Side-chain swaps in a nanobody designed against a Flavobacteriaceae N-acetyltransferase domain-containing protein

The starting design was a nanobody (VHH) that sat across a helical patch and a neighbouring loop of its target, an N-acetyltransferase domain-containing protein from Flavobacteriaceae. All structures and binding effects described here were computed, not measured.

Target sequence: MNLINAETSDLEITYRIKRNSIKQYVEKIWGWNDSFQREIHKQKFIAHDIKLIEHNEKKIGFIVIKETDLEIYIENLLIEQNFQNLGIGKLVMEPIIKRAKTKKKQIRLQVFKINSKAQRFYVNLGFEKISDLENHIEMKKY

Starting design: QVQLQESGGGLVQAGGSLRLSCAASGNTSNIYGMGWYRQAPGKEREFVAAITRTGLTNYADSVKGRFTISRDNAKNTVYLQMNSLKPEDTAVYYCASRFIDYWGQGTQVTVSS

Structure prediction before any mutation:
């Protein structure tokens, strides 16, 4: 498993991974229209912030990380369904957790309230719930 | 933080028109799309219409052809023009920002027969 920098040509595959991973939640909260969601994804796409998760030469996921002097914010960690429950998410998160500890930074993220699997994943990594939004919980690891 | 403020609701007779406004203030740089949702008493909140920053629109089938969503980027404001209103359109209408989970407080639209 390798993390590689995203390029502009990765717009389409990152959209497909996102759709396959979060459509079920977004549809319940806001509704899903493919053209609308593609346009938003395109507008938000900043290749520098994105690392692709490569496993056996396949791009199976991605992580979006925004780091400041005070914190590491994980905007997305998305893995294709067929590659979930194989410990890949933990392998991706481990170097980020080590970097945060070395740099004395908190890690912050948001998880859909209706996504109990992701919530358990982050709890098992030592994240704590710090607040509620309407459709998300905010979690932090110190 | 972003604040969303709806306005323009009210009482109107069936067949009439209303125009709703949603003004966004605060740190609006992360707002890539805005939409309208509505909730009638005893029902779940449902999607009405949405528009991206670049003007791509999406409508629920129940309002297509009667409602028009538009925006003014200079004012950070989104509009919902509601024509040919029916009693079934009676609801609290909420403005929401997509992907950053901000919602307004709602504005009541009541359509009398």
């Amino acid at each position: 498993m390798n993390l590689i920098n995203a390029e502009t040509s990765d717009l389409e595959i990152t959209y497909r991974i996102k759709r396959n991973s979060i459509k079920q939640y977004v549809e319940k909260i806001w509704g899903w229209n493919d053209s609308f969601q593609r346009e938003i994804h395109k507008q938000k796409f900043i290749a520098h912030d994105i690392k692709l998760i490569e496993h056996n030469e396949k791009k199976i996921g991605f992580i979006v990380i925004k780091e400041t002097d005070l914190e590491i914010y994980i905007e997305n960690l998305l893995i294709e369904q067929n590659f979930q429950n194989l410990g890949i998410g933990k392998l991706v998160m481990e170097p980020i957790i080590k970097r945060a500890k070395t740099k004395k930074k908190q890690i912050r993220l948001q998880v859909f309230k209706i996504n109990s699997k992701a919530q358990r994943f982050y709890v098992n990594l030592g994240f704590e719930k710090i607040s509620d939004l309407e459709n998300h919980i905010e979690m932090k690891k110190y | 933080q972003v604040q969303l403020q709806e306005s323009g609701g009210g009482l109107v007779q069936a067949g009439g028109s209303l125009r709703l406004s949603c003004a966004a203030s605060g740190n609006t740089s992360n707002i890539y799309g805005m939409g309208w949702y509505r909730q009638a008493p005893g029902k779940e909140r449902e999607f009405v219409a949405a528009i991206t920053r670049t003007g791509l629109t999406n409508y629920a089938d129940s309002v297509k052809g009667r409602f028009t969503i538009s925006r003014d980027n200079a004012k950070n404001t989104v509009y919902l023009q509601m024509n040919s209103l029916k009693p079934e359109d009676t609801a609290v209408y909420y403005c929401a920002s997509r992907f950053i989970d901000y919602w307004g407080q709602g504005t009541q639209v009541t359509v009398s027969s």

Residues were numbered sequentially along each chain, without an antibody scheme. The binder's CDR2 lay against target N33, S35, F36, E39 and Q43, and its CDR1 residue Y32 against target I40, Q43 and K44. In CDR3, R98 met target W30, G31 and F36, F99 met target V26, Q37 and I40, and D101 hydrogen-bonded to target E134–H136. Framework residues Y37 and W103 rested on target W30, while framework R45 formed a salt bridge with target E134.

1. Swapping Y32F and D101K together seemed, in prediction, to hurt binding greatly. The candidate could not be placed reliably on the target. Binder D101 had hydrogen-bonded to the backbone of target E134–H136, and lysine, which reverses the charge and cannot accept such bonds, probably suited this site poorly. The removal of the binder's Y32 hydroxyl may also have mattered.

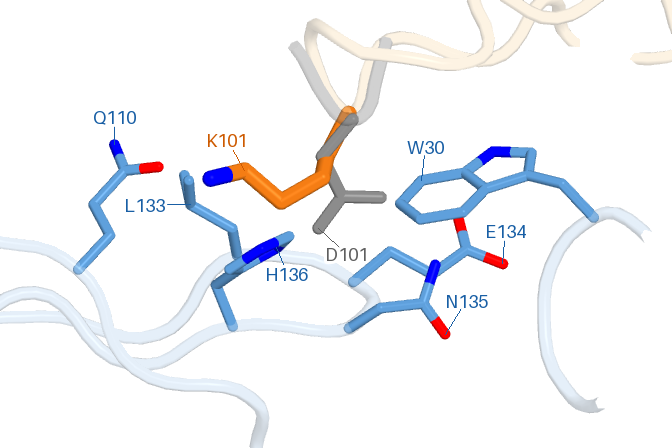
D101K, with the variant laid onto the earlier pose, showing the old side chain in gray, the new in orange, and target W30, Q110 and L133–H136 in blue. Dashes in these pictures mark polar contacts in a single prediction; only those that persist from model to model count as bonds in the text.

2. With N58R and F99L, the predicted grip on the target loosened sharply. No dependable binding geometry emerged. Binder N58 had hydrogen-bonded to target N33, and binder F99 had covered target V26, Q37 and I40. The arginine may have been too long or the leucine too small, but their effects were not separated.

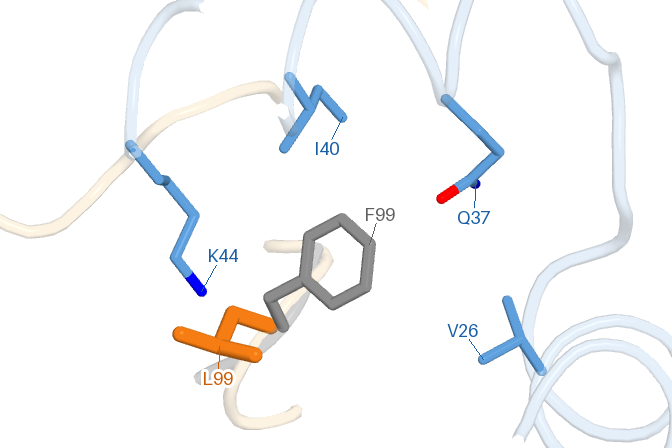
F99L, with the variant laid onto the earlier pose, beside target V26, Q37, I40 and K44.

3. Making Y32T and R98W was expected to compromise binding severely. The modelled arrangement was too uncertain to assign new contacts. One swap removed the ring that had lain against target I40, Q43 and K44, and the other put a rigid indole where a flexible arginine had met target W30 and F36. Either could have been responsible.

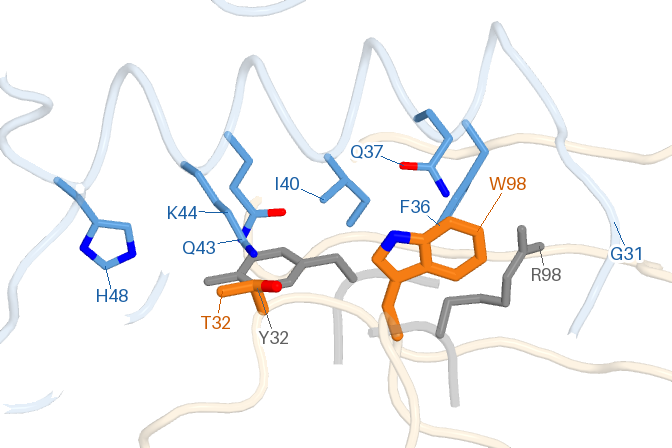
R98W and Y32T with target G31, F36, Q37, I40, Q43, K44 and H48.

4. The swaps G33A and F99H appeared to help predicted binding, and this candidate became the working design. Binder G33 had made no steady contact, whereas A33 met target F36 and I40. Binder H99 kept target I40 but gave up V26 and Q37. Elsewhere, binder L56 and N58 gained contact with target F36, binder R98 gained a hydrogen bond to the target W30 backbone, and binder N58 lost its bond to target N33. The added methyl plausibly filled a hydrophobic gap, although neither swap was tested alone.

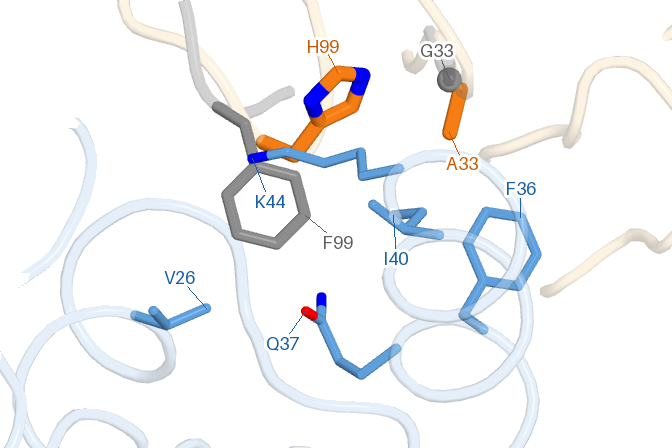
F99H and G33A with target V26, F36, Q37, I40 and K44.

5. The computed grip of the L56R variant loosened. Like the leucine, binder R56 lay against target F36, and it added a salt bridge to target E39. The contacts therefore did not explain the decline. The ion pair may not have repaid the cost of desolvating and ordering a long, charged side chain.

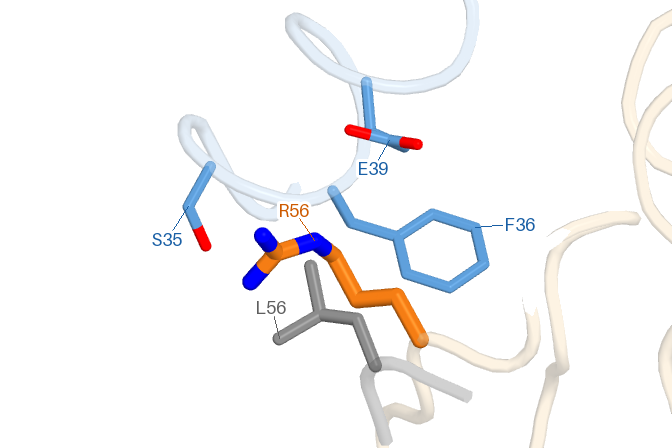
L56R with target S35, F36 and E39.

6. Y32G was predicted to compromise binding heavily. The tyrosine had rested against target Q43 and K44, and without it the binder had no well-defined placement. This single swap suggested that the side chain supported the interface, although the extra backbone freedom of glycine may also have unsettled CDR1.

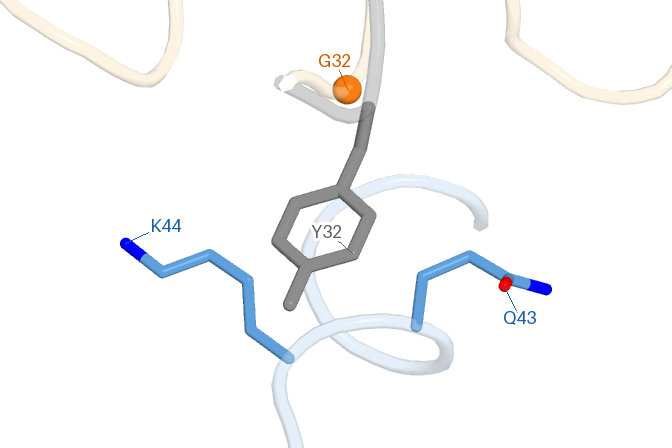
Y32G, with the variant laid onto the earlier pose, beside target Q43 and K44.

7. Y32T with T57V seemed to do great harm to modelled binding. No trustworthy complex was obtained. Binder T57 had only grazed target F36, so losing the tyrosine against target Q43 and K44 was the likelier cause, consistent with Y32G but not isolated here.

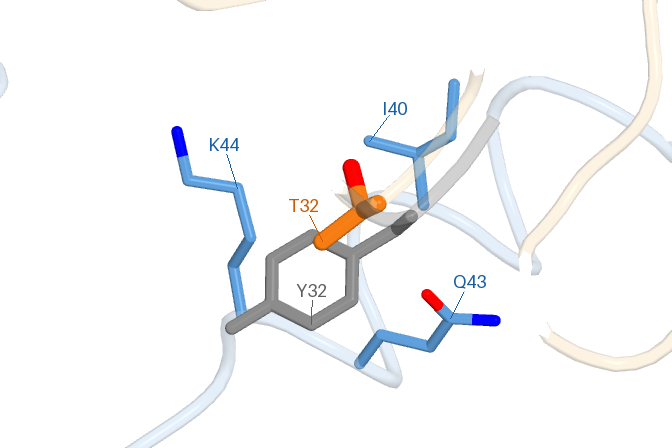
Y32T with target I40, Q43 and K44.

8. With A33V and D101N, the predicted hold on the target weakened. Binder V33 still met target F36 and I40, but binder N101 touched only target L133, without the aspartate's hydrogen bonds to target N135 and H136. Other contacts shifted: binder Y37 and R98 lost their bonds to the target W30 backbone, while binder Y37 and F47 made new contacts with that tryptophan. Release of the target loop was a plausible cause of the decline.

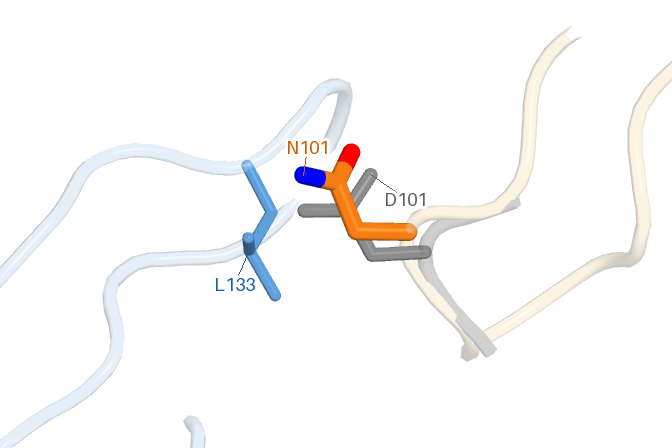
D101N, with the old binder laid onto the new pose, beside target L133.

9. Introducing L56I and D101E was expected to leave binding essentially untouched, and neither was carried forward. Binder I56 kept target F36 and added E39. Binder E101 hydrogen-bonded to the backbone of target E134–H136 and to the H136 side chain, and also reached target Q110. Gains elsewhere, including a bond from binder N30 to target E75, came with losses around target W30. A longer carboxylate could apparently still hold the loop.

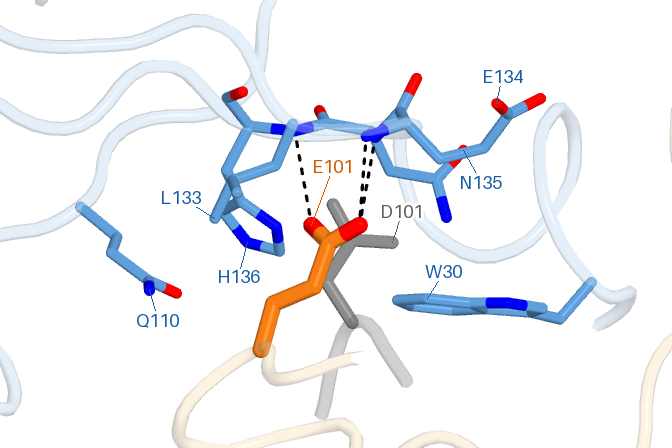
D101E with target W30, Q110 and L133–H136.

10. D101N alone appeared to hurt computed binding badly. The binder's position on the target became uncertain. Asparagine is about the size of aspartate, but it lacks the charge and replaces an acceptor oxygen with a donor group. The bonds to target N135 and H136 thus probably depended on a carboxylate. Why the loss was milder alongside A33V remained unclear.

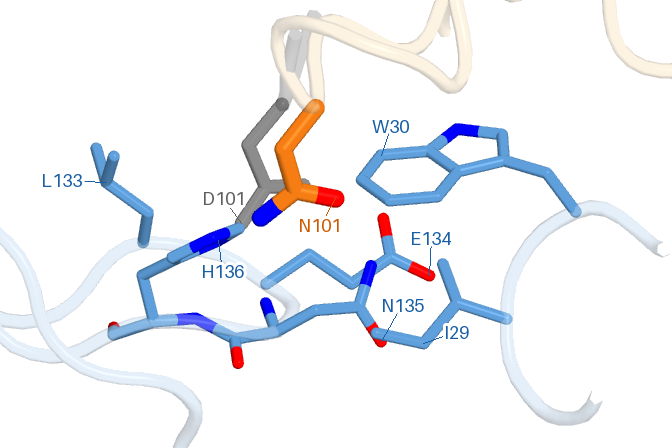
D101N, with the variant laid onto the earlier pose, beside target I29, W30 and L133–H136.

11. The modelled grip of the variant carrying Y32N and D101T slackened greatly. Its contacts could not be assigned with confidence. It lacked both the ring against target Q43 and K44 and the carboxylate at target N135 and H136. Each position had already proved sensitive alone, so both may have contributed.

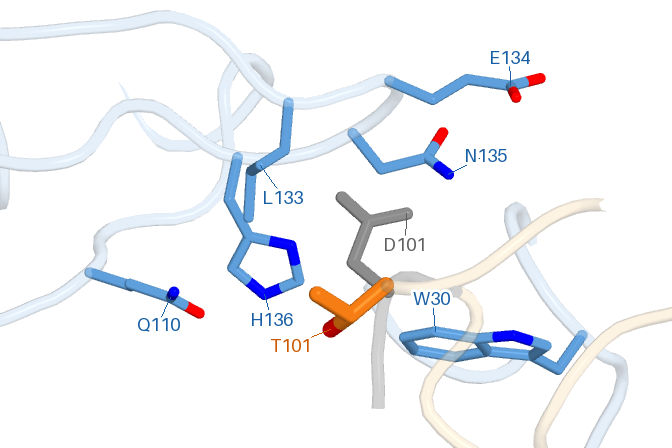
D101T, with the variant laid onto the earlier pose, beside target W30, Q110 and L133–H136.

12. I51L was predicted to leave binding about the same, and was not retained. Either binder residue only brushed target F36. Exchanging one hydrophobic isomer for the other presumably changed little of the surface presented to the target.

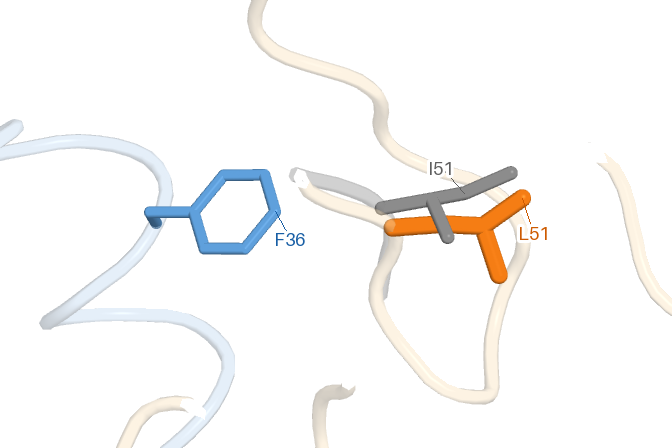
I51L with target F36.

13. I100V seemed not to matter for predicted binding, and the working design kept its isoleucine. Contact with target W30 was marginal before and after, suggesting that the extra carbon had added little to the interface.

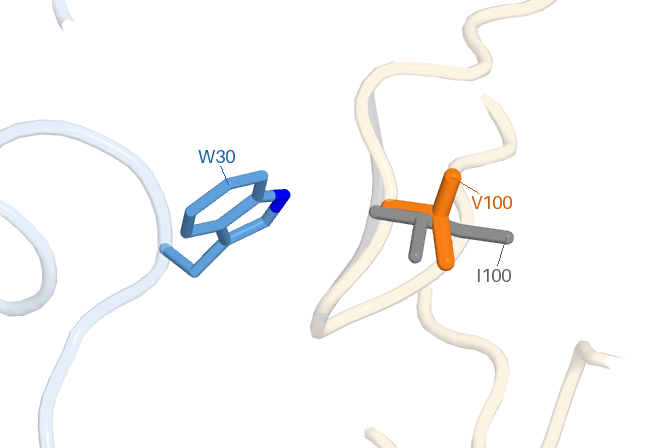
I100V with target W30.

14. With R98N, the computed grip tightened, and the swap entered the working design. Binder N98 kept target F36 but lost the arginine's packing and hydrogen bond at target W30, while binder N58 regained its bond to target N33. These contacts did not clearly account for the gain. Removing a large, charged group from beside two aromatic rings may have lowered the cost of burying this position.

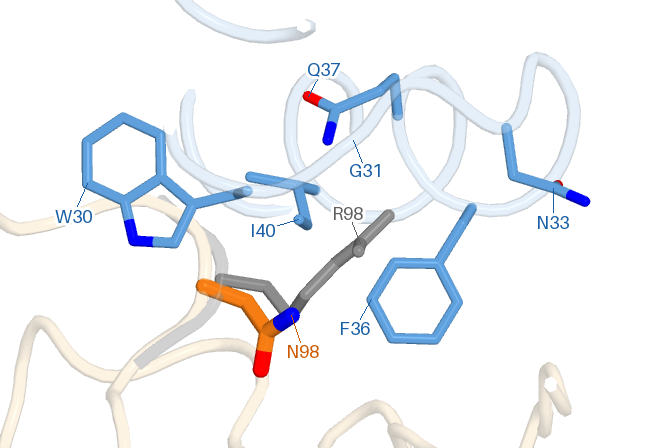
R98N with target W30, G31, N33, F36, Q37 and I40.

15. Making N98M and I100E was expected to improve binding, and both were kept. Binder M98 reached target W30 as well as F36, while binder E100 exchanged a faint contact with target W30 for faint ones with K44 and L133. Binder H99 gained contacts with target V26 and W30 and a hydrogen bond to Q37, and binder N58 again lost its bond to target N33. Flexible, nonpolar methionine plausibly suited the aromatic pair, but its contribution could not be separated from the glutamate's.

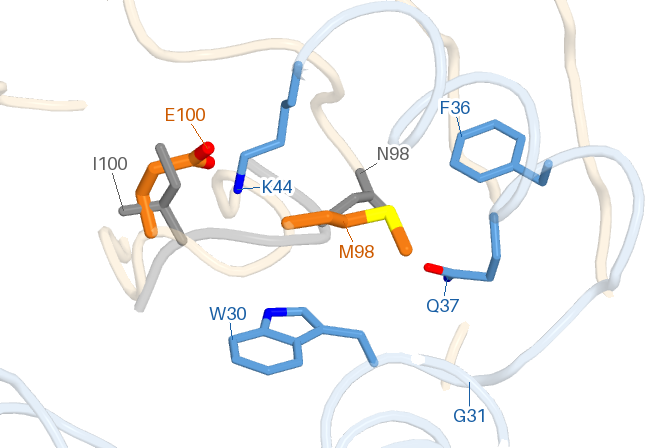
N98M and I100E with target W30, G31, F36, Q37 and K44.

The best design overall was candidate 15, which carried G33A, R98M, F99H and I100E. It was predicted to bind far better than the starting design, and its interface was modelled with confidence.

Final design: QVQLQESGGGLVQAGGSLRLSCAASGNTSNIYAMGWYRQAPGKEREFVAAITRTGLTNYADSVKGRFTISRDNAKNTVYLQMNSLKPEDTAVYYCASMHEDYWGQGTQVTVSS

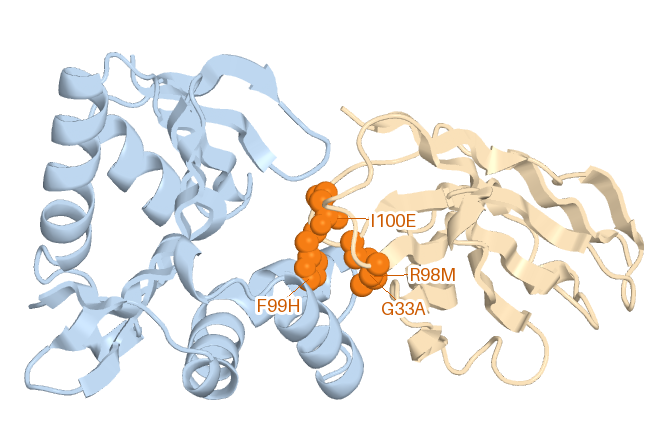
The whole final complex, with the target in pale blue, the binder in pale orange, and side chains that differ from the start as orange spheres.

The predictions favored a binder that covered target W30, F36 and I40 with uncharged side chains. At binder position 98, asparagine outperformed arginine, and methionine did better again when paired with E100. Alanine at binder position 33 was favored together with histidine at 99. Binder A50, T52, L56 and N58 completed the cover of target F36, and framework Y37 and W103 that of target W30.

Around this core, the predictions favored tyrosine at binder position 32, against target Q43 and K44, and a carboxylate at binder position 101, bonded to target N135 and H136. Conservative swaps at the lightly engaged binder positions 51 and 100 made little difference. The changes to avoid in the binder were stripping the ring from position 32, removing the negative charge at 101, and placing arginine beside target F36 at 56 or 98, even where it offered a salt bridge or hydrogen bond.